# A helical minibinder against a Sediminitomix flava glyoxalase

A tyrosine lay at the heart of this site on the glyoxalase from Sediminitomix flava, on a helix bordered by a loop rich in histidine and valine. A 63-residue minibinder was modelled against it. Structures and outcomes alike were computed, and no binding was measured.

Target sequence: MLDQRESIRPEIPRAVVRSNMTEAEQFQNKTLRPIAKMQHSLLIAVFQDYLEKKKHVVYHLSEKIFNEYLENTFAKDIAFRSHLKGLIIGHFTMEEYSFYISNNSEINKRITNLLKERLRSSREEFVK

Starting binder: SPLTPEERREEEQFLESFRQANRQRDESKRRRAAEGGGSDAEADAEFDATLRSLLERLERARQ

Structure prediction before any mutation:
Amino acid sequence: MLDQRESIRPEIPRAVVRSNMTEAEQFQNKTLRPIAKMQHSLLIAVFQDYLEKKKHVVYHLSEKIFNEYLENTFAKDIAFRSHLKGLIIGHFTMEEYSFYISNNSEINKRITNLLKERLRSSREEFVK
Amino acid sequence: SPLTPEERREEEQFLESFRQANRQRDESKRRRAAEGGGSDAEADAEFDATLRSLLERLERARQ
Repeated sequence: MLDQRESIRPEIPRAVVRSNMTEAEQFQNKTLRPIAKMQHSLLIAVFQDYLEKKKHVVYHLSEKIFNEYLENTFAKDIAFRSHLKGLIIGHFTMEEYSFYISNNSEINKRITNLLKERLRSSREEFVK
Repeated sequence: SPLTPEERREEEQFLESFRQANRQRDESKRRRAAEGGGSDAEADAEFDATLRSLLERLERARQ
């Protein structure tokens, strides 16, 4: 029976789930990608607020510099990274959460990479 | 992709300074930890101020 949390998630046509994938790959395509897409506008808003509060003027950053800034922020700002991961994890069902805590290292890596890629591909929302 | 030679030079200077600031932040935290603790907040605040300054300098160069 579908949990109500799952029912509000968008479909991701390219994120197919196949039986020959690892469990982590299946989880990424079934759970993480739909949640990350659902949270897109909120993730953009959270990062915009972060930049404003830090007074980090990124308007003129080239793609190269913007990417260096993002990598550093995710690597070094634990509070920021945790905040963004919470926007994804908070939408897990209890079953998904149980899988997550049994596979912490792998799933944390996948969540972080999805978040970084989503902000990276949305550079135009932050630069001129 | 098409930066002028001057813009490319400014980006390299930014990256060098940015990486240096990160190294200084890491060293400050290691020094404080070796001295029996202390707050990471001071190192983080210094890094943040430096990064703001570097970003503002790059913005001015691109006007």

That tyrosine was the target's Tyr69. The binder's first helix ran along the target's Ile65, Glu68 and Asn72, while its second covered the loop around His56. Each mutant was made from the best design so far, called the working design, and compared with it.

## The first helix, from Ser62 to Asn72

The mutant combining Glu11Ile, Phe14Met, Phe18Trp and Arg62Gln underperformed the starting design badly in silico. On the binder's first helix, Glu11 had hydrogen-bonded to the target's Ser62, Phe14 had covered Ile65, and Phe18 had rested on Glu68, Tyr69 and Asn72. Arg62, on the second helix, had met His60. No reliable pose remained, and no single edit could be blamed.

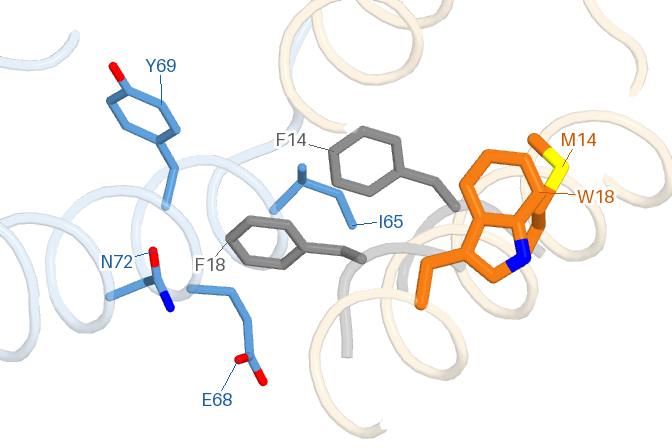
Phe18Trp and Phe14Met, laid onto the earlier pose by Ile65, Glu68, Tyr69 and Asn72, with old side chains gray, new ones orange and target residues blue. The close-ups each come from a single predicted structure, whose polar contacts are dashed; a bond that most other predictions lack is treated as absent in the text.

Glu11Tyr alone also fell far behind. The binder's glutamate had both bonded to the target's Ser62 and leaned on Ile65, whereas the tyrosine mutant could not be placed with confidence. A bulky, neutral ring was probably a poor substitute for a flexible carboxylate.

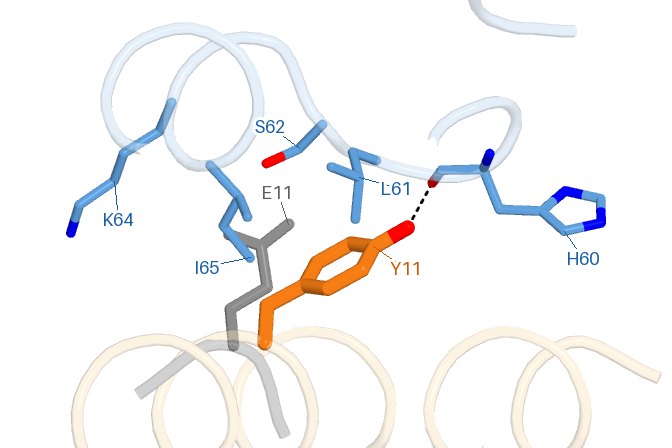
Glu11Tyr beside the target's Ser62, Lys64 and Ile65.

Phe18Ile, Asn22Thr and Leu51Asn together underperformed by a wide margin. The binder's Phe18 and second-helix Leu51 had both touched the target's Tyr69, and Asn22 had hydrogen-bonded to Asn72. The mutant had no dependable pose. Losing nonpolar cover around Tyr69 was a plausible cause, though none of these edits was isolated.

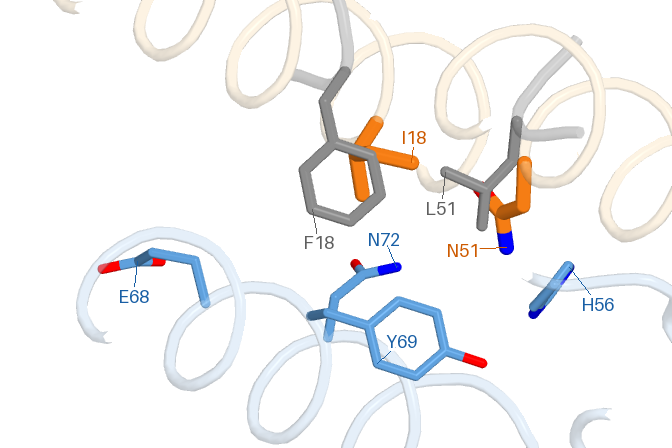
Phe18Ile and Leu51Asn with the target's His56, Glu68, Tyr69 and Asn72.

## The His56 loop and neighboring Ser62

With Arg52Lys, Leu55Phe and Glu59Tyr, all on the second helix, the mutant plainly underperformed. Lys52 still lay against the target's Lys55. Phe55 extended leucine's contacts with His56 and Leu61 to Val57, Val58 and Tyr69, and the new tyrosine traded His60 for the target's own Tyr59. The binder's Asp48 lost its hydrogen bond to His56. Broader contact did not bring better predicted binding.

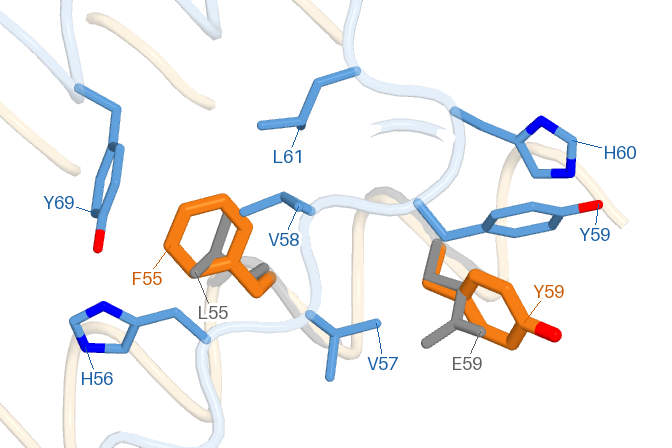
Leu55Phe and Glu59Tyr along the target's His56 to Leu61, with Tyr69.

Glu11Leu left the design far weaker in silico, and without a credible pose. Leucine might have covered the target's Ile65, but it could not accept a hydrogen bond from Ser62. Isoleucine and tyrosine had also accompanied large losses here, suggesting a need for glutamate's charged tip.

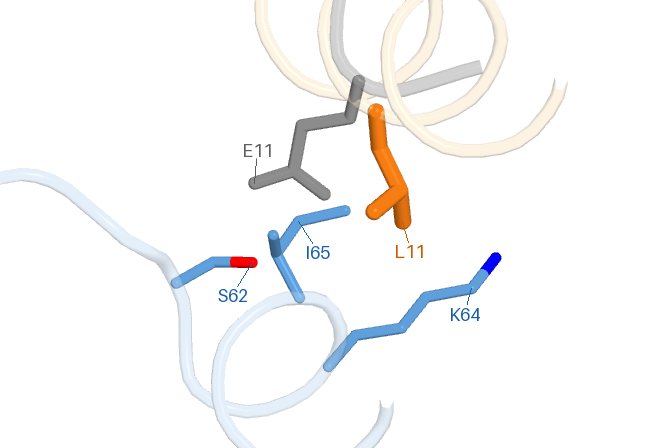
Glu11Leu laid onto the earlier pose near the target's Ser62, Lys64 and Ile65.

Asp48Pro underperformed heavily. The binder's aspartate had hydrogen-bonded to the target's His56, and proline kept a backbone-mediated bond to it. Arg62 went from resting on His60 to bonding with its backbone. These shifts explained little, but proline removed a negative charge near target lysines and may have strained the second helix.

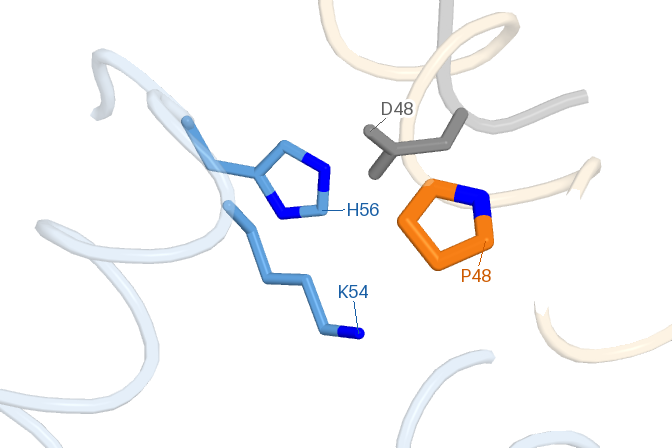
Asp48Pro next to the target's Lys54 and His56.

## The surface around Tyr69 and Ile65

Phe18His outperformed the starting design in silico and became the working design. The smaller ring left the target's Tyr69, stayed against Glu68 and Asn72, and added a hydrogen bond to Glu68. Elsewhere the binder's Leu55 reached Tyr69, Leu58 met Ile65 and Asp48 met Lys54, while the Arg19 salt bridge to Glu68 and the Asp48 bond to His56 disappeared. A ring able to hydrogen-bond apparently suited this polar patch.

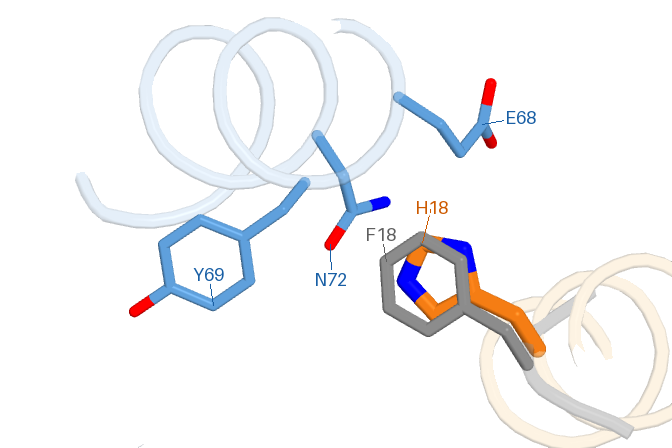
Phe18His facing the target's Glu68, Tyr69 and Asn72.

Leu55Met fell far short of the new working design. Methionine kept leucine's contacts with the target's His56 and Tyr69 but exchanged Leu61 for Val57. The binder's Arg52 gained a bond to the Lys54 backbone, yet His18 lost Glu68 and Asp48 no longer lay against Lys54. In this setting, the longer side chain seemed to shift how both helices sat.

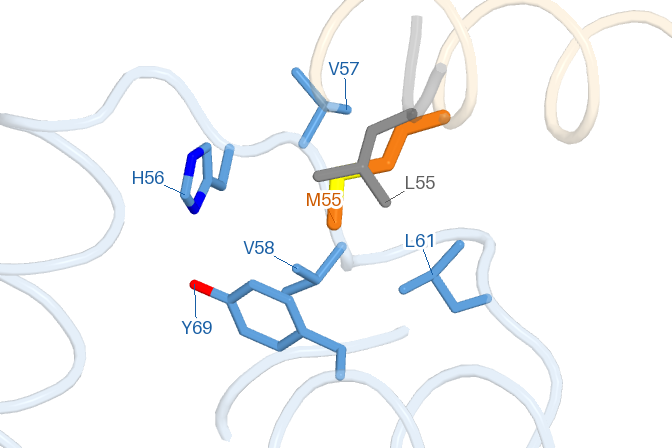
Leu55Met among the target's His56, Val57, Val58, Leu61 and Tyr69.

Leu58Tyr performed about the same as the working design and was not kept. On the second helix, tyrosine covered the target's Leu61 and Ile65, as leucine had. The binder's Glu11 gained contact with Lys64 while Leu55 lost Tyr69. There was apparently room for a ring, with no net benefit on its own.

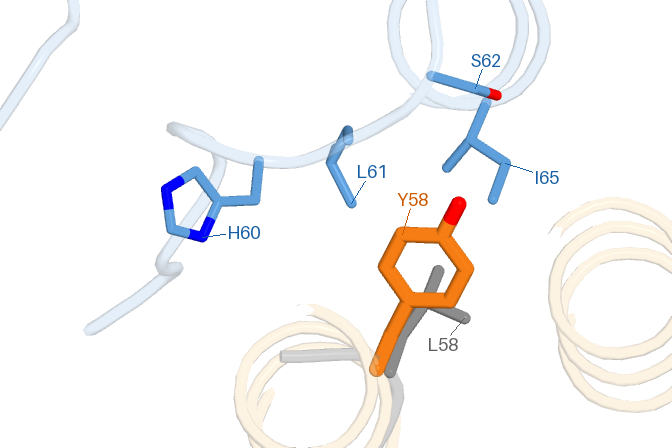
Leu58Tyr near the target's His60, Leu61, Ser62 and Ile65.

## The rim at His60 and Lys76

The mutant carrying Asn22Gln, Arg25Trp and Glu59Ala clearly underperformed. Gln22 touched the target's Asn72 without asparagine's hydrogen bond. Trp25 stayed against Lys76 and removed a pairing of like charges, while Ala59 only grazed Val57 and His60, giving up glutamate's bond to the latter. The binder's His18 lost its bond to Glu68 and Asp48 its salt bridge to Lys54. New polar links from Arg19, Asp48 and Arg52 evidently did not compensate.

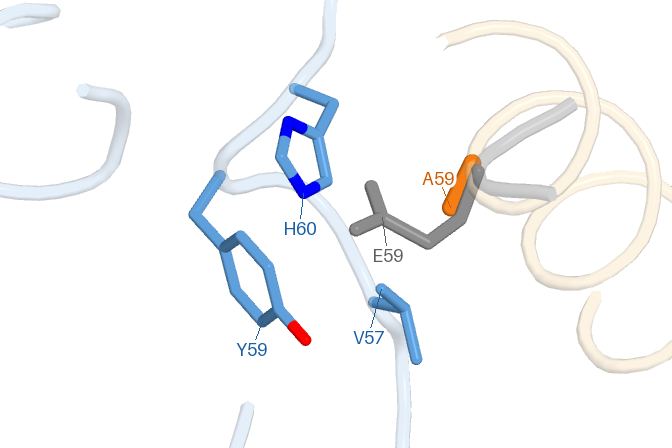
Glu59Ala opposite the target's Val57, Tyr59 and His60.

A large drop in silico followed Leu51Ala, Glu59Arg and Arg62Ser, and the pose became uncertain. The binder's Leu51 had packed against the target's His56 and Tyr69, Glu59 had bonded to His60, and Arg62 had merely brushed His60 and Ser62. Alanine may have left a gap against the His56 and Tyr69 rings, but the edits could not be separated.

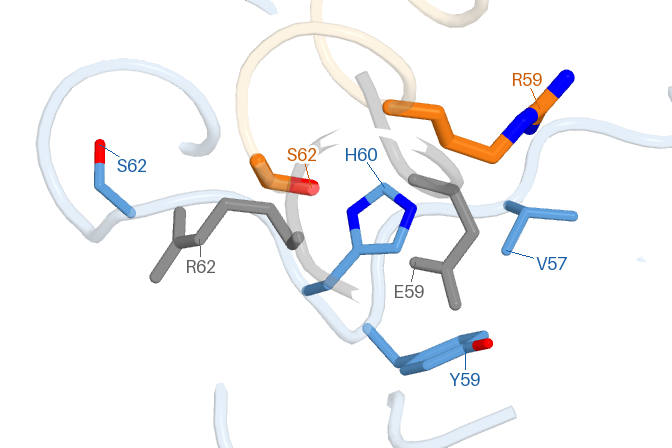
Glu59Arg and Arg62Ser by the target's Val57, Tyr59, His60 and Ser62.

## The flanking lysines and Ile65

Asp48Trp markedly underperformed the working design. The binder's aspartate had formed a salt bridge with the target's Lys54, whereas tryptophan lay against His56, Lys76 and Asp77. Together with the proline result, this suggested that a small acidic side chain suited this lysine-rich edge.

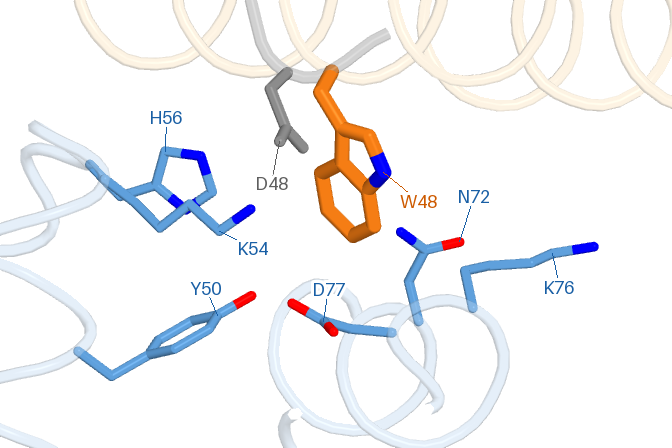
Asp48Trp amid the target's Lys54, His56, Lys76 and Asp77.

Glu12Ile, Leu15Asn, Arg52Tyr and Leu58Tyr together did far worse in silico, yielding no trustworthy pose. The binder's Glu12 had formed a salt bridge with the target's Lys64, and Leu15 had covered Lys64, Ile65 and Glu68. Arg52 had met Lys55, and Leu58 had met Leu61 and Ile65. Since Leu58Tyr alone was neutral, suspicion fell on the other edits or their combination.

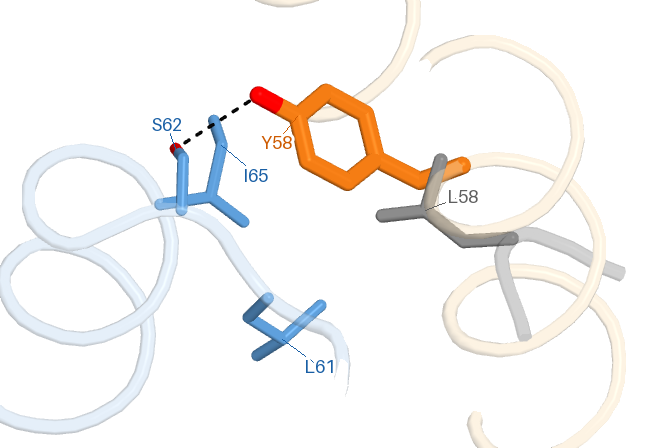
Leu58Tyr with the target's Leu61, Ser62 and Ile65.

Phe14Asn underperformed severely, and the binder no longer settled convincingly on the site. Its phenylalanine had shielded the target's Ile65. A short, polar amide offers little to an aliphatic side chain, so the loss probably reflected a need for substantial hydrophobic cover.

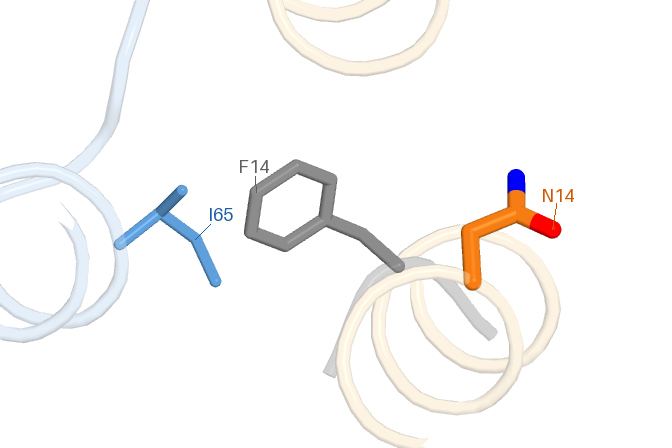
Phe14Asn laid onto the earlier pose beside the target's Ile65.

Arg52Asp also trailed the working design by far, with no reliable pose. The binder's arginine had lain against the target's Lys55 despite their like charges, so an acid might have seemed a better partner. The contacts did not explain the result, although arginine's long aliphatic stem may have mattered more than the repulsion.

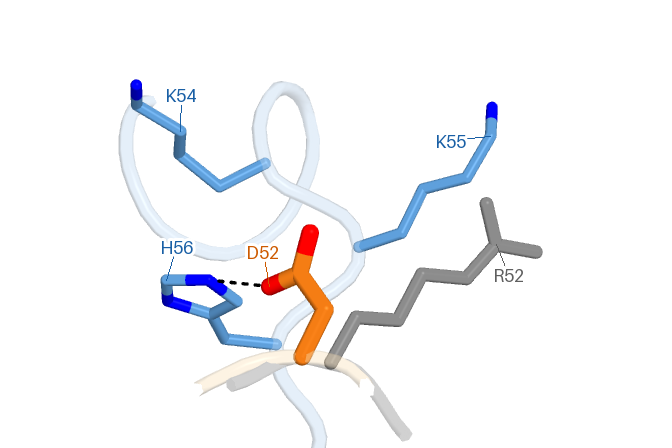
Arg52Asp near the target's Lys54, Lys55 and His56.

## Both helices across the site

Lys29Arg, Leu51Val and Glu59Arg jointly outperformed the working design in silico, and all were carried forward. On the first helix, Arg29 just reached the target's Lys76, where lysine had made no steady contact. Val51 preserved the packing against His56 and Tyr69. Arg59 left Val57 for the target's Tyr59 and kept His60, now with a backbone-mediated bond. The binder's Leu55 gained a similar bond to His60 but lost Tyr69. Glu59Arg had earlier been part of a large loss, so its value remained unclear.

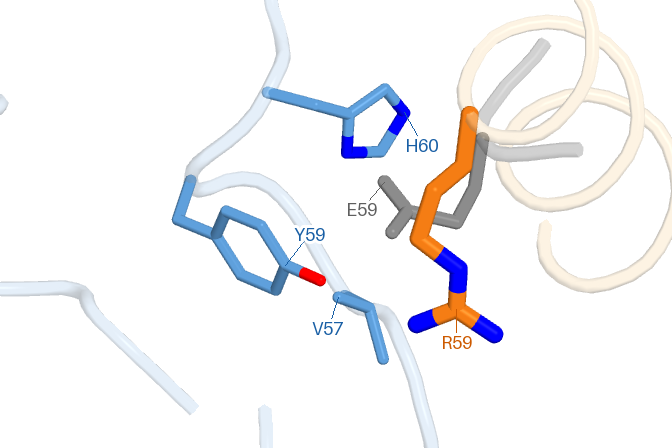
Glu59Arg alongside the target's Val57, Tyr59 and His60.

The mutant with His18Tyr, Asn22Gln, Leu55Met and Leu58Tyr outperformed that design in turn and replaced it. Tyr18 gave up histidine's bond to the target's Glu68, kept one to Asn72 and reached Tyr69. Gln22 touched Asn72 without bonding. Met55 added Val58 and Tyr69 to its His56 and Leu61 contacts, and Tyr58 spread from Ile65 to His60 and Leu61. The binder's Glu11 and Leu15 gained contact with Lys64, while positions 55 and 59 lost their bonds to His60. Alone, Leu55Met had been harmful and Leu58Tyr neutral, so the gain probably depended on the surrounding residues.

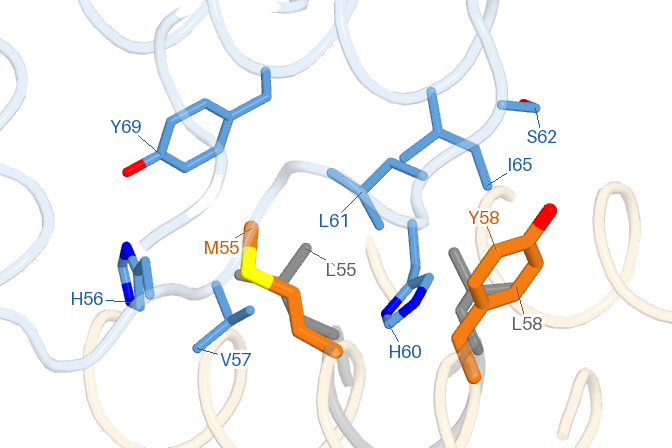
Leu55Met and Leu58Tyr against the target's His56, His60, Leu61, Ile65 and Tyr69.

Arg19Tyr, Arg29Gln and Arg59Asn together underperformed sharply, leaving the pose unresolved. The binder's Arg19 had formed a salt bridge with the target's Glu68, albeit close to the like-charged Lys64. Arg29 had bonded to the Lys76 backbone, and Arg59 had rested on His60. Both reach and positive charge were lost, and no single arginine could be identified as decisive.

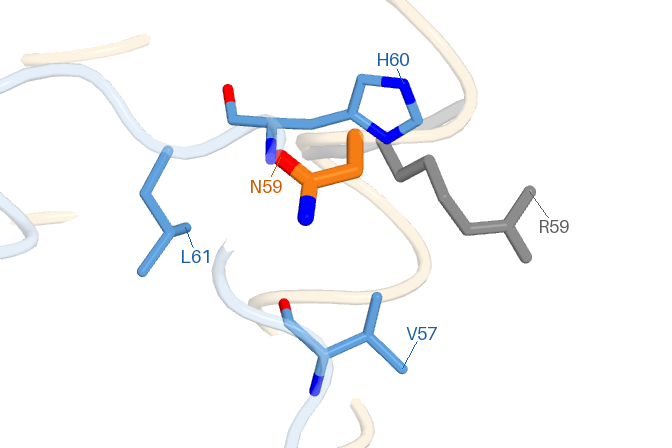
Arg59Asn laid onto the earlier pose near the target's Val57, His60 and Leu61.

## What the site asked of a binder

The best design carried Phe18Tyr, Asn22Gln, Lys29Arg, Leu51Val, Leu55Met, Leu58Tyr and Glu59Arg. It far outperformed the start in silico, with a confidently predicted interface.

Final binder: SPLTPEERREEEQFLESYRQAQRQRDESRRRRAAEGGGSDAEADAEFDATVRSLMERYRRARQ

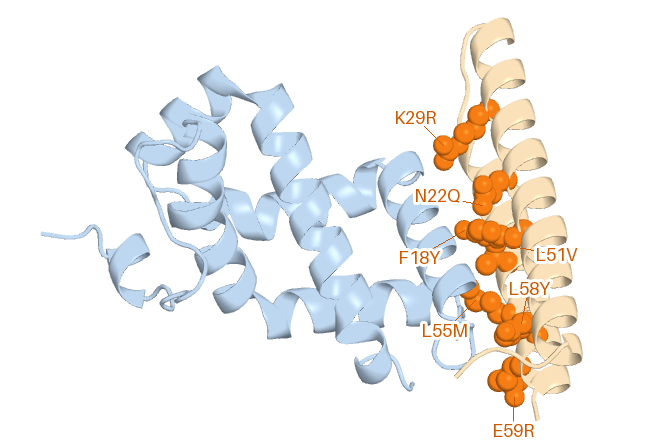
The final complex, with the target pale blue, the binder pale orange and side chains that differ from the start as orange spheres.

The predictions favored hydrophobic cover over the target's Leu61, Ile65 and Tyr69. The binder supplied it through Phe14, Leu15, leucine or valine at 51, and leucine or tyrosine at 58, with methionine at 55 succeeding only alongside other edits. At position 18, facing Glu68 and Asn72, they favored a ring able to hydrogen-bond, either histidine or, in combination, tyrosine.

Around this core, they favored the binder's Glu11 at the target's Ser62, Asp48 by Lys54 and His56, and long Arg52 against Lys55. Arginines at 19, 29 and 59 were supported only as a group. The changes to avoid were replacing Glu11 or Asp48 with nonpolar or aromatic residues, putting a short polar side chain at 14, and reversing the charge at 52 simply to match a nearby lysine.